Engineer: The target is gluconokinase from Oceaniradius stylonematis: MAWRISILQVATTNLVAVVMGPCGVGKSAVAAEAARRMGGGFVEADDHHTAHAKARMAAGDALTDDARMPWLDRVGEAARQAERPTIVACSALKRQYRDRLRHVLGSVLFVHLTAPRQVIAERLAARRGHFAGAELLDSQLATLEPLGPDEAGITLDVRAPLASVCETVLDFMAAQAVANFKQDDGGATSNVIRQHMQGR

The starting antibody Fv, numbered sequentially along each chain, is: VH: QVQLQQPGAELVKPGASVKLSCKASGYTFTEHHMHWVKQRPGRGLEWIGRIYPDNGVTAYNEKFKSKATLTVDKPSSTAYMALSSLTSADSAVYYCARALEPSGSGFAYWGQGTTLTVSS VL: QAVVTQESALTTSPGETVTLTCRSSTGAVTTGNDANWVQEKPDHLFTGLIGGTSNRVPGVPARFSGSLIGDKAALTITGGQTEDEAIYFCALRYDNLRVFGGGTKLTVL

A model of the two together, with the target as the first chain:
Amino acid sequence: MAWRISILQVATTNLVAVVMGPCGVGKSAVAAEAARRMGGGFVEADDHHTAHAKARMAAGDALTDDARMPWLDRVGEAARQAERPTIVACSALKRQYRDRLRHVLGSVLFVHLTAPRQVIAERLAARRGHFAGAELLDSQLATLEPLGPDEAGITLDVRAPLASVCETVLDFMAAQAVANFKQDDGGATSNVIRQHMQGR
Amino acid sequence: QVQLQQPGAELVKPGASVKLSCKASGYTFTEHHMHWVKQRPGRGLEWIGRIYPDNGVTAYNEKFKSKATLTVDKPSSTAYMALSSLTSADSAVYYCARALEPSGSGFAYWGQGTTLTVSS
Amino acid sequence: QAVVTQESALTTSPGETVTLTCRSSTGAVTTGNDANWVQEKPDHLFTGLIGGTSNRVPGVPARFSGSLIGDKAALTITGGQTEDEAIYFCALRYDNLRVFGGGTKLTVL
Repeated sequence: MAWRISILQVATTNLVAVVMGPCGVGKSAVAAEAARRMGGGFVEADDHHTAHAKARMAAGDALTDDARMPWLDRVGEAARQAERPTIVACSALKRQYRDRLRHVLGSVLFVHLTAPRQVIAERLAARRGHFAGAELLDSQLATLEPLGPDEAGITLDVRAPLASVCETVLDFMAAQAVANFKQDDGGATSNVIRQHMQGR
Repeated sequence: QVQLQQPGAELVKPGASVKLSCKASGYTFTEHHMHWVKQRPGRGLEWIGRIYPDNGVTAYNEKFKSKATLTVDKPSSTAYMALSSLTSADSAVYYCARALEPSGSGFAYWGQGTTLTVSS
Repeated sequence: QAVVTQESALTTSPGETVTLTCRSSTGAVTTGNDANWVQEKPDHLFTGLIGGTSNRVPGVPARFSGSLIGDKAALTITGGQTEDEAIYFCALRYDNLRVFGGGTKLTVL
């Protein structure tokens, strides 16, 4: 714990990560807790819909891809202004949505939260109506485009406790900070940091 | 109402250390980053660093990394900045400041500043 | 290191609109630079006016507004008052670093 925090402070990470995935996987809880542990900023993408867009979605209307792009721009701008490191909670289900966020933010890491469909469906049923959650979940799973091999990110199973998922997010971001630091300083300091990240 | 209270003045000798305080009230201390800023006459303002009081995580201006140490005491809602190996260049007014939003950065609310004089 | 540049002094009159600017040596100022504007009055009385480029701090009079104009951050005082005579600093963020400008002395005649 303490040496990991110390390494993050030394690396002076300026990373932005997006915690993505379908409804019910705990994006907001994971993102908020990870940001808190790092002393950084948290951005909730759902806070950046217009009132008009919220009313449409409450009435059952899905936003088109073209209508989502201004929203993603607002999410990206909020993340640009947030404290670093920045963790964003955003479904970001399609590659084009992720591309839009990268356009605004530059380098972005994606953390794809996943679980077997049944696990997600059970979580949604415990929160609201079982059949309504299942239809939305199925629609989102059908929409989901997994991270491409060229996209910086990881996929995490959220059946682990929240604390463990957050620890993995921190480890992932620390490893990325080491990789960036290696490129900048010729390797010596990066090797020491990398060894700490590998659990030594 | 957000308030950041600092002592008005400190007089110290070269080579010593000092710990400056900033007592916060009117908000939840652990939810907002606290910043420290140095002002010398004719030299403008310099950002020293920030601390997140919830867990003590810091970020520093590299210029001040070996000079300043930021800590908090959560029970008293007080942020501290320790300055070491004092010289006349450290004579300045030091402010604590808080951002407007919990996740935002910046300098919305200011303490009244502590005037530090380093003199033999 | 980045240099943040402001006008050293500006003069205005009560009721007039004045715009203070904040320039970055690294290029155009963007929302990612999280421009902040603060006011200094005698003796060392600092008050935050604007954060996040354009977000007015609660309690700050509506005549103060923040924006980006061209490549610079700007503070506009619409209908200035005699009590607005002060030194105004901007601060720009570069990743985790914050850099203040040299300050603009605003005189209200």

Analyst: All the structures and outcomes here are computed predictions, not measurements.

Engineer: Do H:S105A, L:T31A and L:D95S together improve affinity for the target?

Analyst: Yes, predicted affinity improves. In CDR-H3, H:Ala105 rests against the target's Glu83, as serine did, and adds a backbone hydrogen bond with Gln81. In CDR-L1, position 31 trades a hydrogen bond to Glu77 for packing against Arg80, while L:Ser95 in CDR-L3 keeps the contact with Asn14. Elsewhere, H:His35 gains a hydrogen bond to Glu83, L:Asn55 to Gln81, and the H:Thr58 backbone to Gln9. No single replacement can take the credit, but all three carry forward in the current lead.

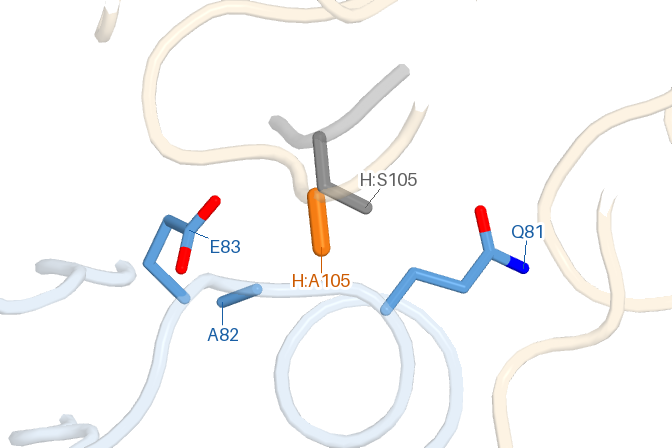
H:S105A beside the target's Gln81, Ala82 and Glu83, with the old side chain gray, the new one orange and target residues blue. The close-ups each come from a single predicted structure, whose polar contacts are dashed; only those that persist from model to model count as bonds in the text.

Engineer: Does L:S95F weaken or strengthen the association?

Analyst: It weakens it greatly in the prediction. L:Ser95 lies against Asn14 in a target loop, and with phenylalanine the antibody has no reliable placement. Aspartate and serine both fit, so the ring is probably too bulky.

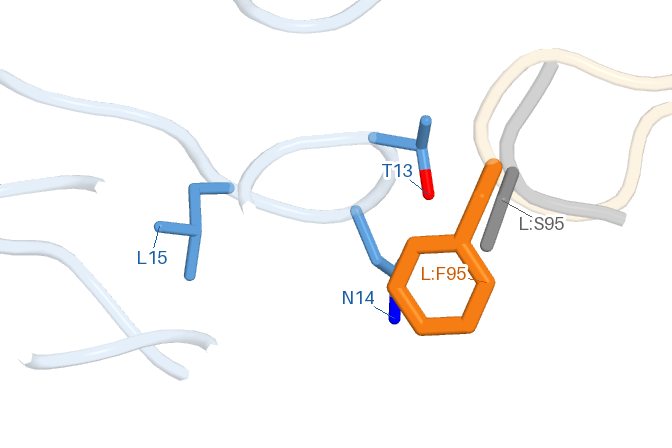
L:S95F overlaid on the earlier pose, near the target's Thr13, Asn14 and Leu15.

Engineer: Consider L:N96R. Does it raise, lower or preserve binding?

Analyst: It lowers predicted binding sharply. L:Asn96, also in CDR-L3, touches the target's Thr13. The arginine version yields no trustworthy complex, which suggests that a long, positive side chain is a poor substitute for a compact, neutral one here.

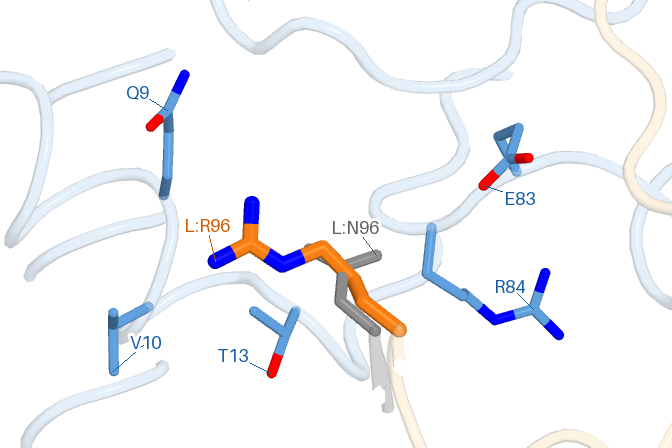
L:N96R with the target's Gln9, Val10, Thr13, Glu83 and Arg84.

Engineer: Can you tell me whether H:G104K improves affinity?

Analyst: Yes, it is predicted to. The glycine in CDR-H3 only grazes the target's Gln81, Ala82 and Glu83. Lysine packs against Gln81, at the end of a helix, and hydrogen-bonds to it. Its reach and polar tip seem to make use of a surface that glycine leaves idle. This becomes the current lead.

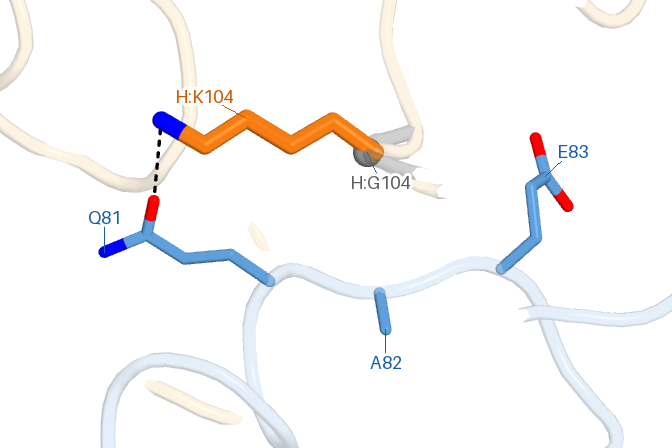
H:G104K beside the target's Gln81, Ala82 and Glu83.

Engineer: Do H:H33F, H:K104D and L:R93H together weaken or strengthen the association?

Analyst: They weaken it severely in the model, leaving no dependable pose. In the current lead, H:His33 in CDR-H1 hydrogen-bonds to the target's Gly39 backbone and leans on Glu83, H:Lys104 holds Gln81, and L:Arg93 in CDR-L3 bonds to the backbone of Arg80 and Ala82. Phenylalanine cannot make histidine's hydrogen bond, and the other two replacements shorten the reach. Histidine might ease the like-charge pairing of L:Arg93 with the target's Arg84, but the three effects cannot be separated.

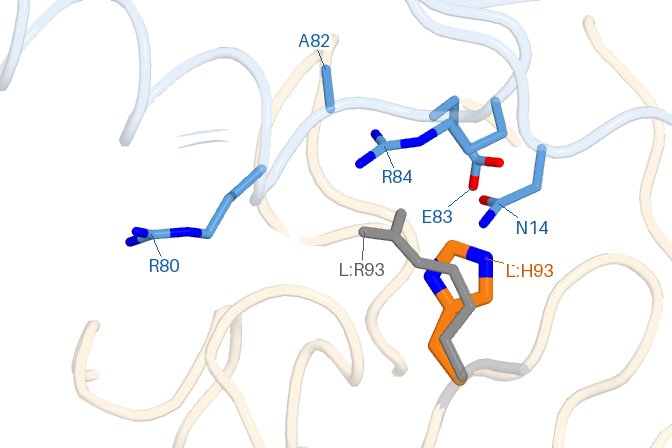
L:R93H overlaid on the earlier pose, with the target's Asn14, Arg80, Ala82, Glu83 and Arg84.

Engineer: Take L:D34T. Does it raise, lower or preserve binding?

Analyst: It raises predicted binding, and joins the current lead. At this CDR-L1 position, aspartate and threonine alike only skim the target's Arg80 and Gln81, and H:Ala105 stops packing on Glu83. The contacts don't explain the gain.

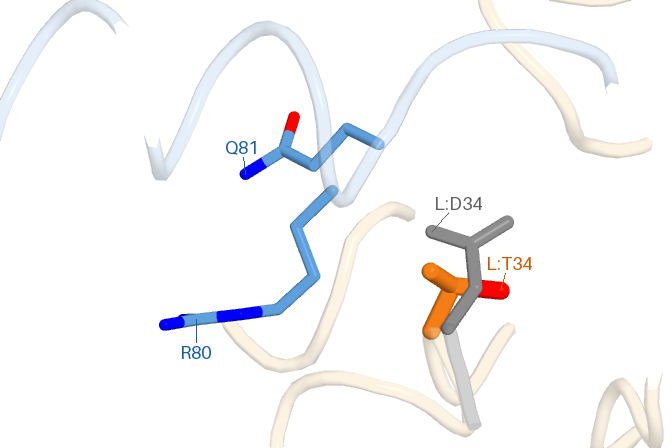
L:D34T near the target's Arg80 and Gln81.

Engineer: Does H:K104G improve affinity?

Analyst: No, predicted affinity drops steeply. Restoring glycine removes the hydrogen bond to the target's Gln81. L:Ser95 also loses Asn14, and L:Asn96 loses the hydrogen bond it makes to the Thr12 backbone in the current lead. Together with the earlier gain from lysine, this suggests that its hold on Gln81 helps steady the wider interface.

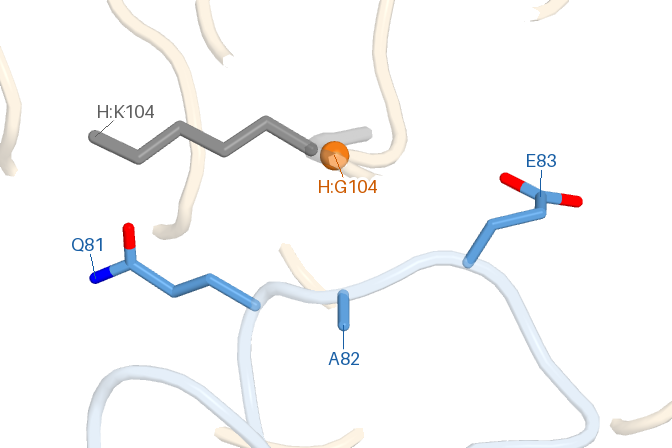
H:K104G beside the target's Gln81, Ala82 and Glu83.

Engineer: Does H:R50Y weaken or strengthen the association?

Analyst: It is expected to weaken it greatly. H:Arg50 in CDR-H2 packs against the target's Glu83, forms a salt bridge with it, and hydrogen-bonds to the backbone of Gly39 and Arg84, tying two loops together. Tyrosine has neither the charge nor the multiple hydrogen-bond donors, and no convincing complex emerges.

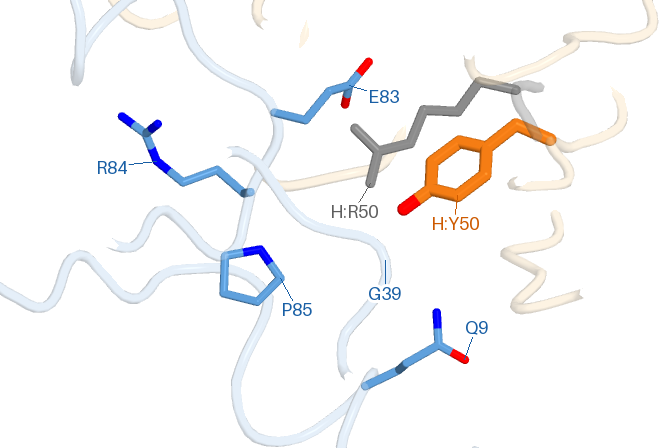
H:R50Y with the target's Gln9, Gly39, Glu83, Arg84 and Pro85.

Engineer: Consider H:Y52R, H:D54E and H:A105N together. Do they raise, lower or preserve binding?

Analyst: They lower predicted binding drastically, and the placement becomes uncertain. In CDR-H2, H:Tyr52 lies against the target's Arg36 and Gly39, and H:Asp54 forms a salt bridge with Arg36. H:Ala105 makes its backbone bond with Gln81. Arginine at 52 could repel Arg36, and the other two larger side chains could crowd their sites, but none is isolated as the cause.

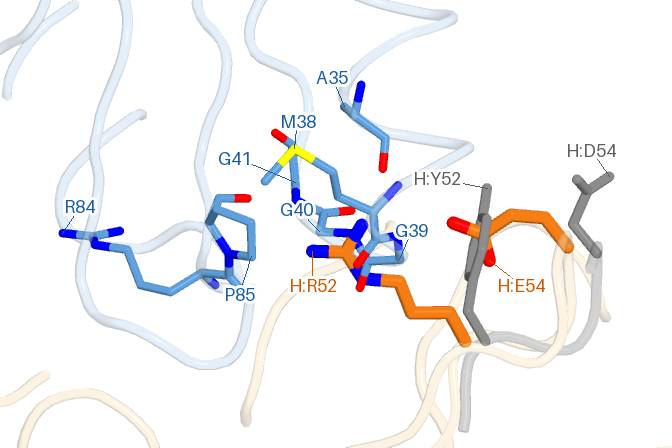
H:Y52R and H:D54E overlaid on the earlier pose, near the target's Ala35, Met38, Gly39, Gly40, Gly41, Arg84 and Pro85.

Engineer: Would H:R50A improve affinity?

Analyst: No, computed affinity falls a long way, with no credible pose. Alanine can supply neither the salt bridge to the target's Glu83 nor the bonds to the Gly39 and Arg84 backbone. Since small and large neutral residues both fare badly, arginine's charge and hydrogen bonding probably matter more than size alone.

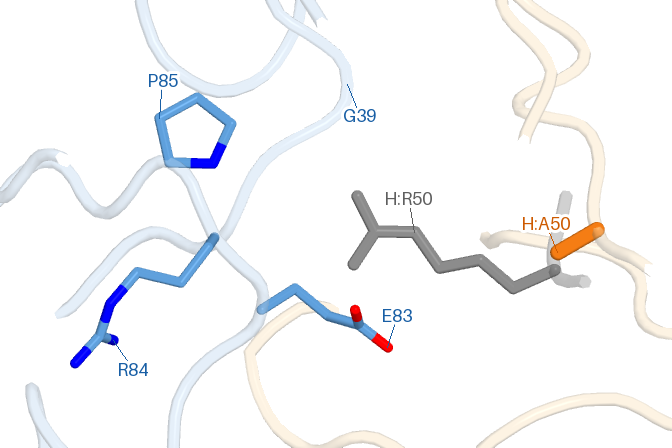
H:R50A with the target's Gly39, Glu83, Arg84 and Pro85.

Engineer: Does H:D54A weaken or strengthen the association?

Analyst: It weakens it substantially in the prediction. Aspartate pairs with Arg36 on a target helix, whereas alanine makes no lasting contact. Across the interface, L:Asn96 also slips from Thr12 to Thr13. The lost salt bridge is the likeliest cause.

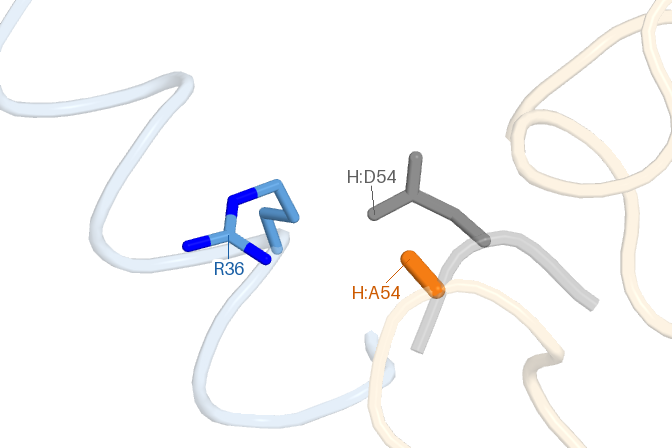
H:D54A beside the target's Arg36.

Engineer: What about L:G52Y? Does it raise, lower or preserve binding?

Analyst: It lowers predicted binding, though less than the other setbacks so far. This CDR-L2 glycine hardly reaches the target's Glu77 and Gln81. Tyrosine packs against Gln81, and H:Lys104 gains packing there too, but L:Asn55 loses its hydrogen bond to that residue. The extra packing apparently doesn't repay the lost bond.

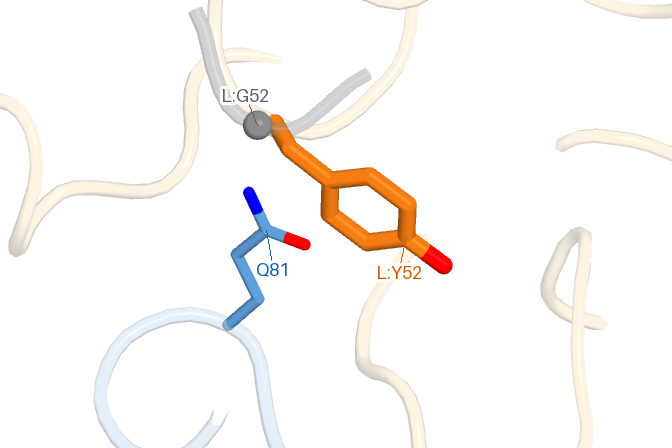
L:G52Y beside the target's Gln81.

Engineer: Do H:D54E, L:G32F and L:R98W together improve affinity?

Analyst: No, modelled affinity drops heavily. H:Glu54 keeps the salt bridge to the target's Arg36. In CDR-L1, L:Phe32 packs against Arg80 and Leu105, where glycine only brushed Arg80, and H:Ala105 regains Glu83. But L:Trp98 in CDR-L3 makes no steady contact where arginine had a salt bridge to Glu83, and L:Ser95 and L:Asn96 let go of Asn14 and Thr12. These losses plausibly outweigh the new packing, though the blame can't be pinned on one replacement.

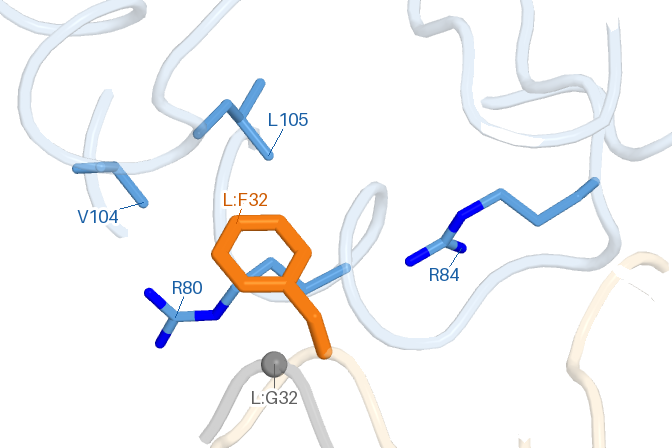
L:G32F with the target's Arg80, Arg84, Val104 and Leu105.

Engineer: Does H:N55D weaken or strengthen the association?

Analyst: It weakens it greatly in the model, with no reliable pose. H:Asn55 in CDR-H2 hydrogen-bonds to the backbone of the target's Arg36. Its amide probably donates to a carbonyl oxygen, which aspartate cannot do despite its similar shape. A nearby arginine is no guarantee that an acid will suit.

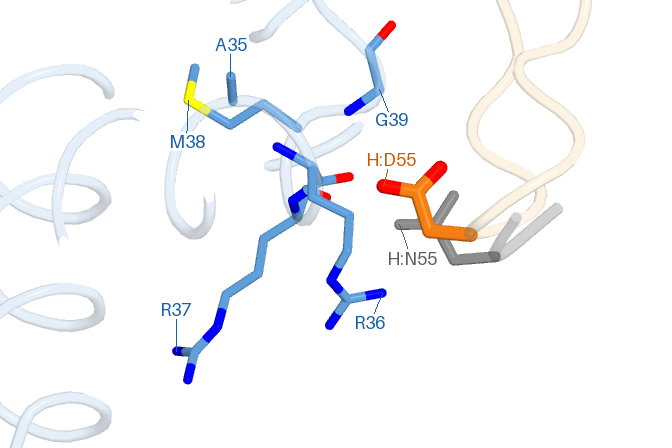
H:N55D overlaid on the earlier pose, with the target's Ala35, Arg36, Arg37, Met38 and Gly39.

Engineer: Which candidate is best overall?

Analyst: The one carrying H:G104K, H:S105A, L:T31A, L:D34T and L:D95S. It is predicted to bind far better than the start, and its interface is modelled with confidence. Its sequence is: VH: QVQLQQPGAELVKPGASVKLSCKASGYTFTEHHMHWVKQRPGRGLEWIGRIYPDNGVTAYNEKFKSKATLTVDKPSSTAYMALSSLTSADSAVYYCARALEPSKAGFAYWGQGTTLTVSS VL: QAVVTQESALTTSPGETVTLTCRSSTGAVTAGNTANWVQEKPDHLFTGLIGGTSNRVPGVPARFSGSLIGDKAALTITGGQTEDEAIYFCALRYSNLRVFGGGTKLTVL

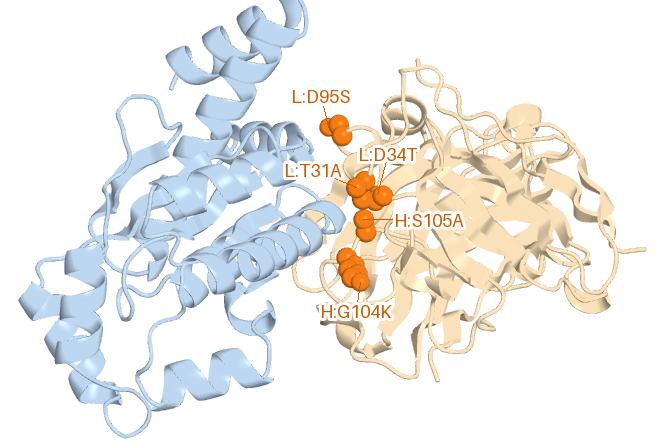
The final complex, with the target pale blue, the binder pale orange and side chains that differ from the start as orange spheres.

Engineer: What does this target want from a binder?

Analyst: The predictions favor a polar network around its Glu83, with salt bridges from H:Arg50 and L:Arg98 and a hydrogen bond from H:His35. At Gln81, they favor hydrogen bonds from a long H:Lys104, L:Asn55 and the H:Ala105 backbone. The stretch from Arg36 to Gly39 suits an acid at H:54, a neutral amide at H:55, and packing from H:Tyr52 and H:Val57. H:His33, H:Ser103 and L:Arg93 grip exposed target backbone, although none is tested alone. Compact polar residues suit L:95 and L:96 along Thr12 to Asn14, and threonine is preferred to aspartate at L:34.

They disfavor removing the charge at H:50 or H:54, adding one at H:55, returning to glycine at H:104, and putting bulk at L:52, L:95 or L:96. In these models, added aromatic packing doesn't make up for lost hydrogen bonds and salt bridges.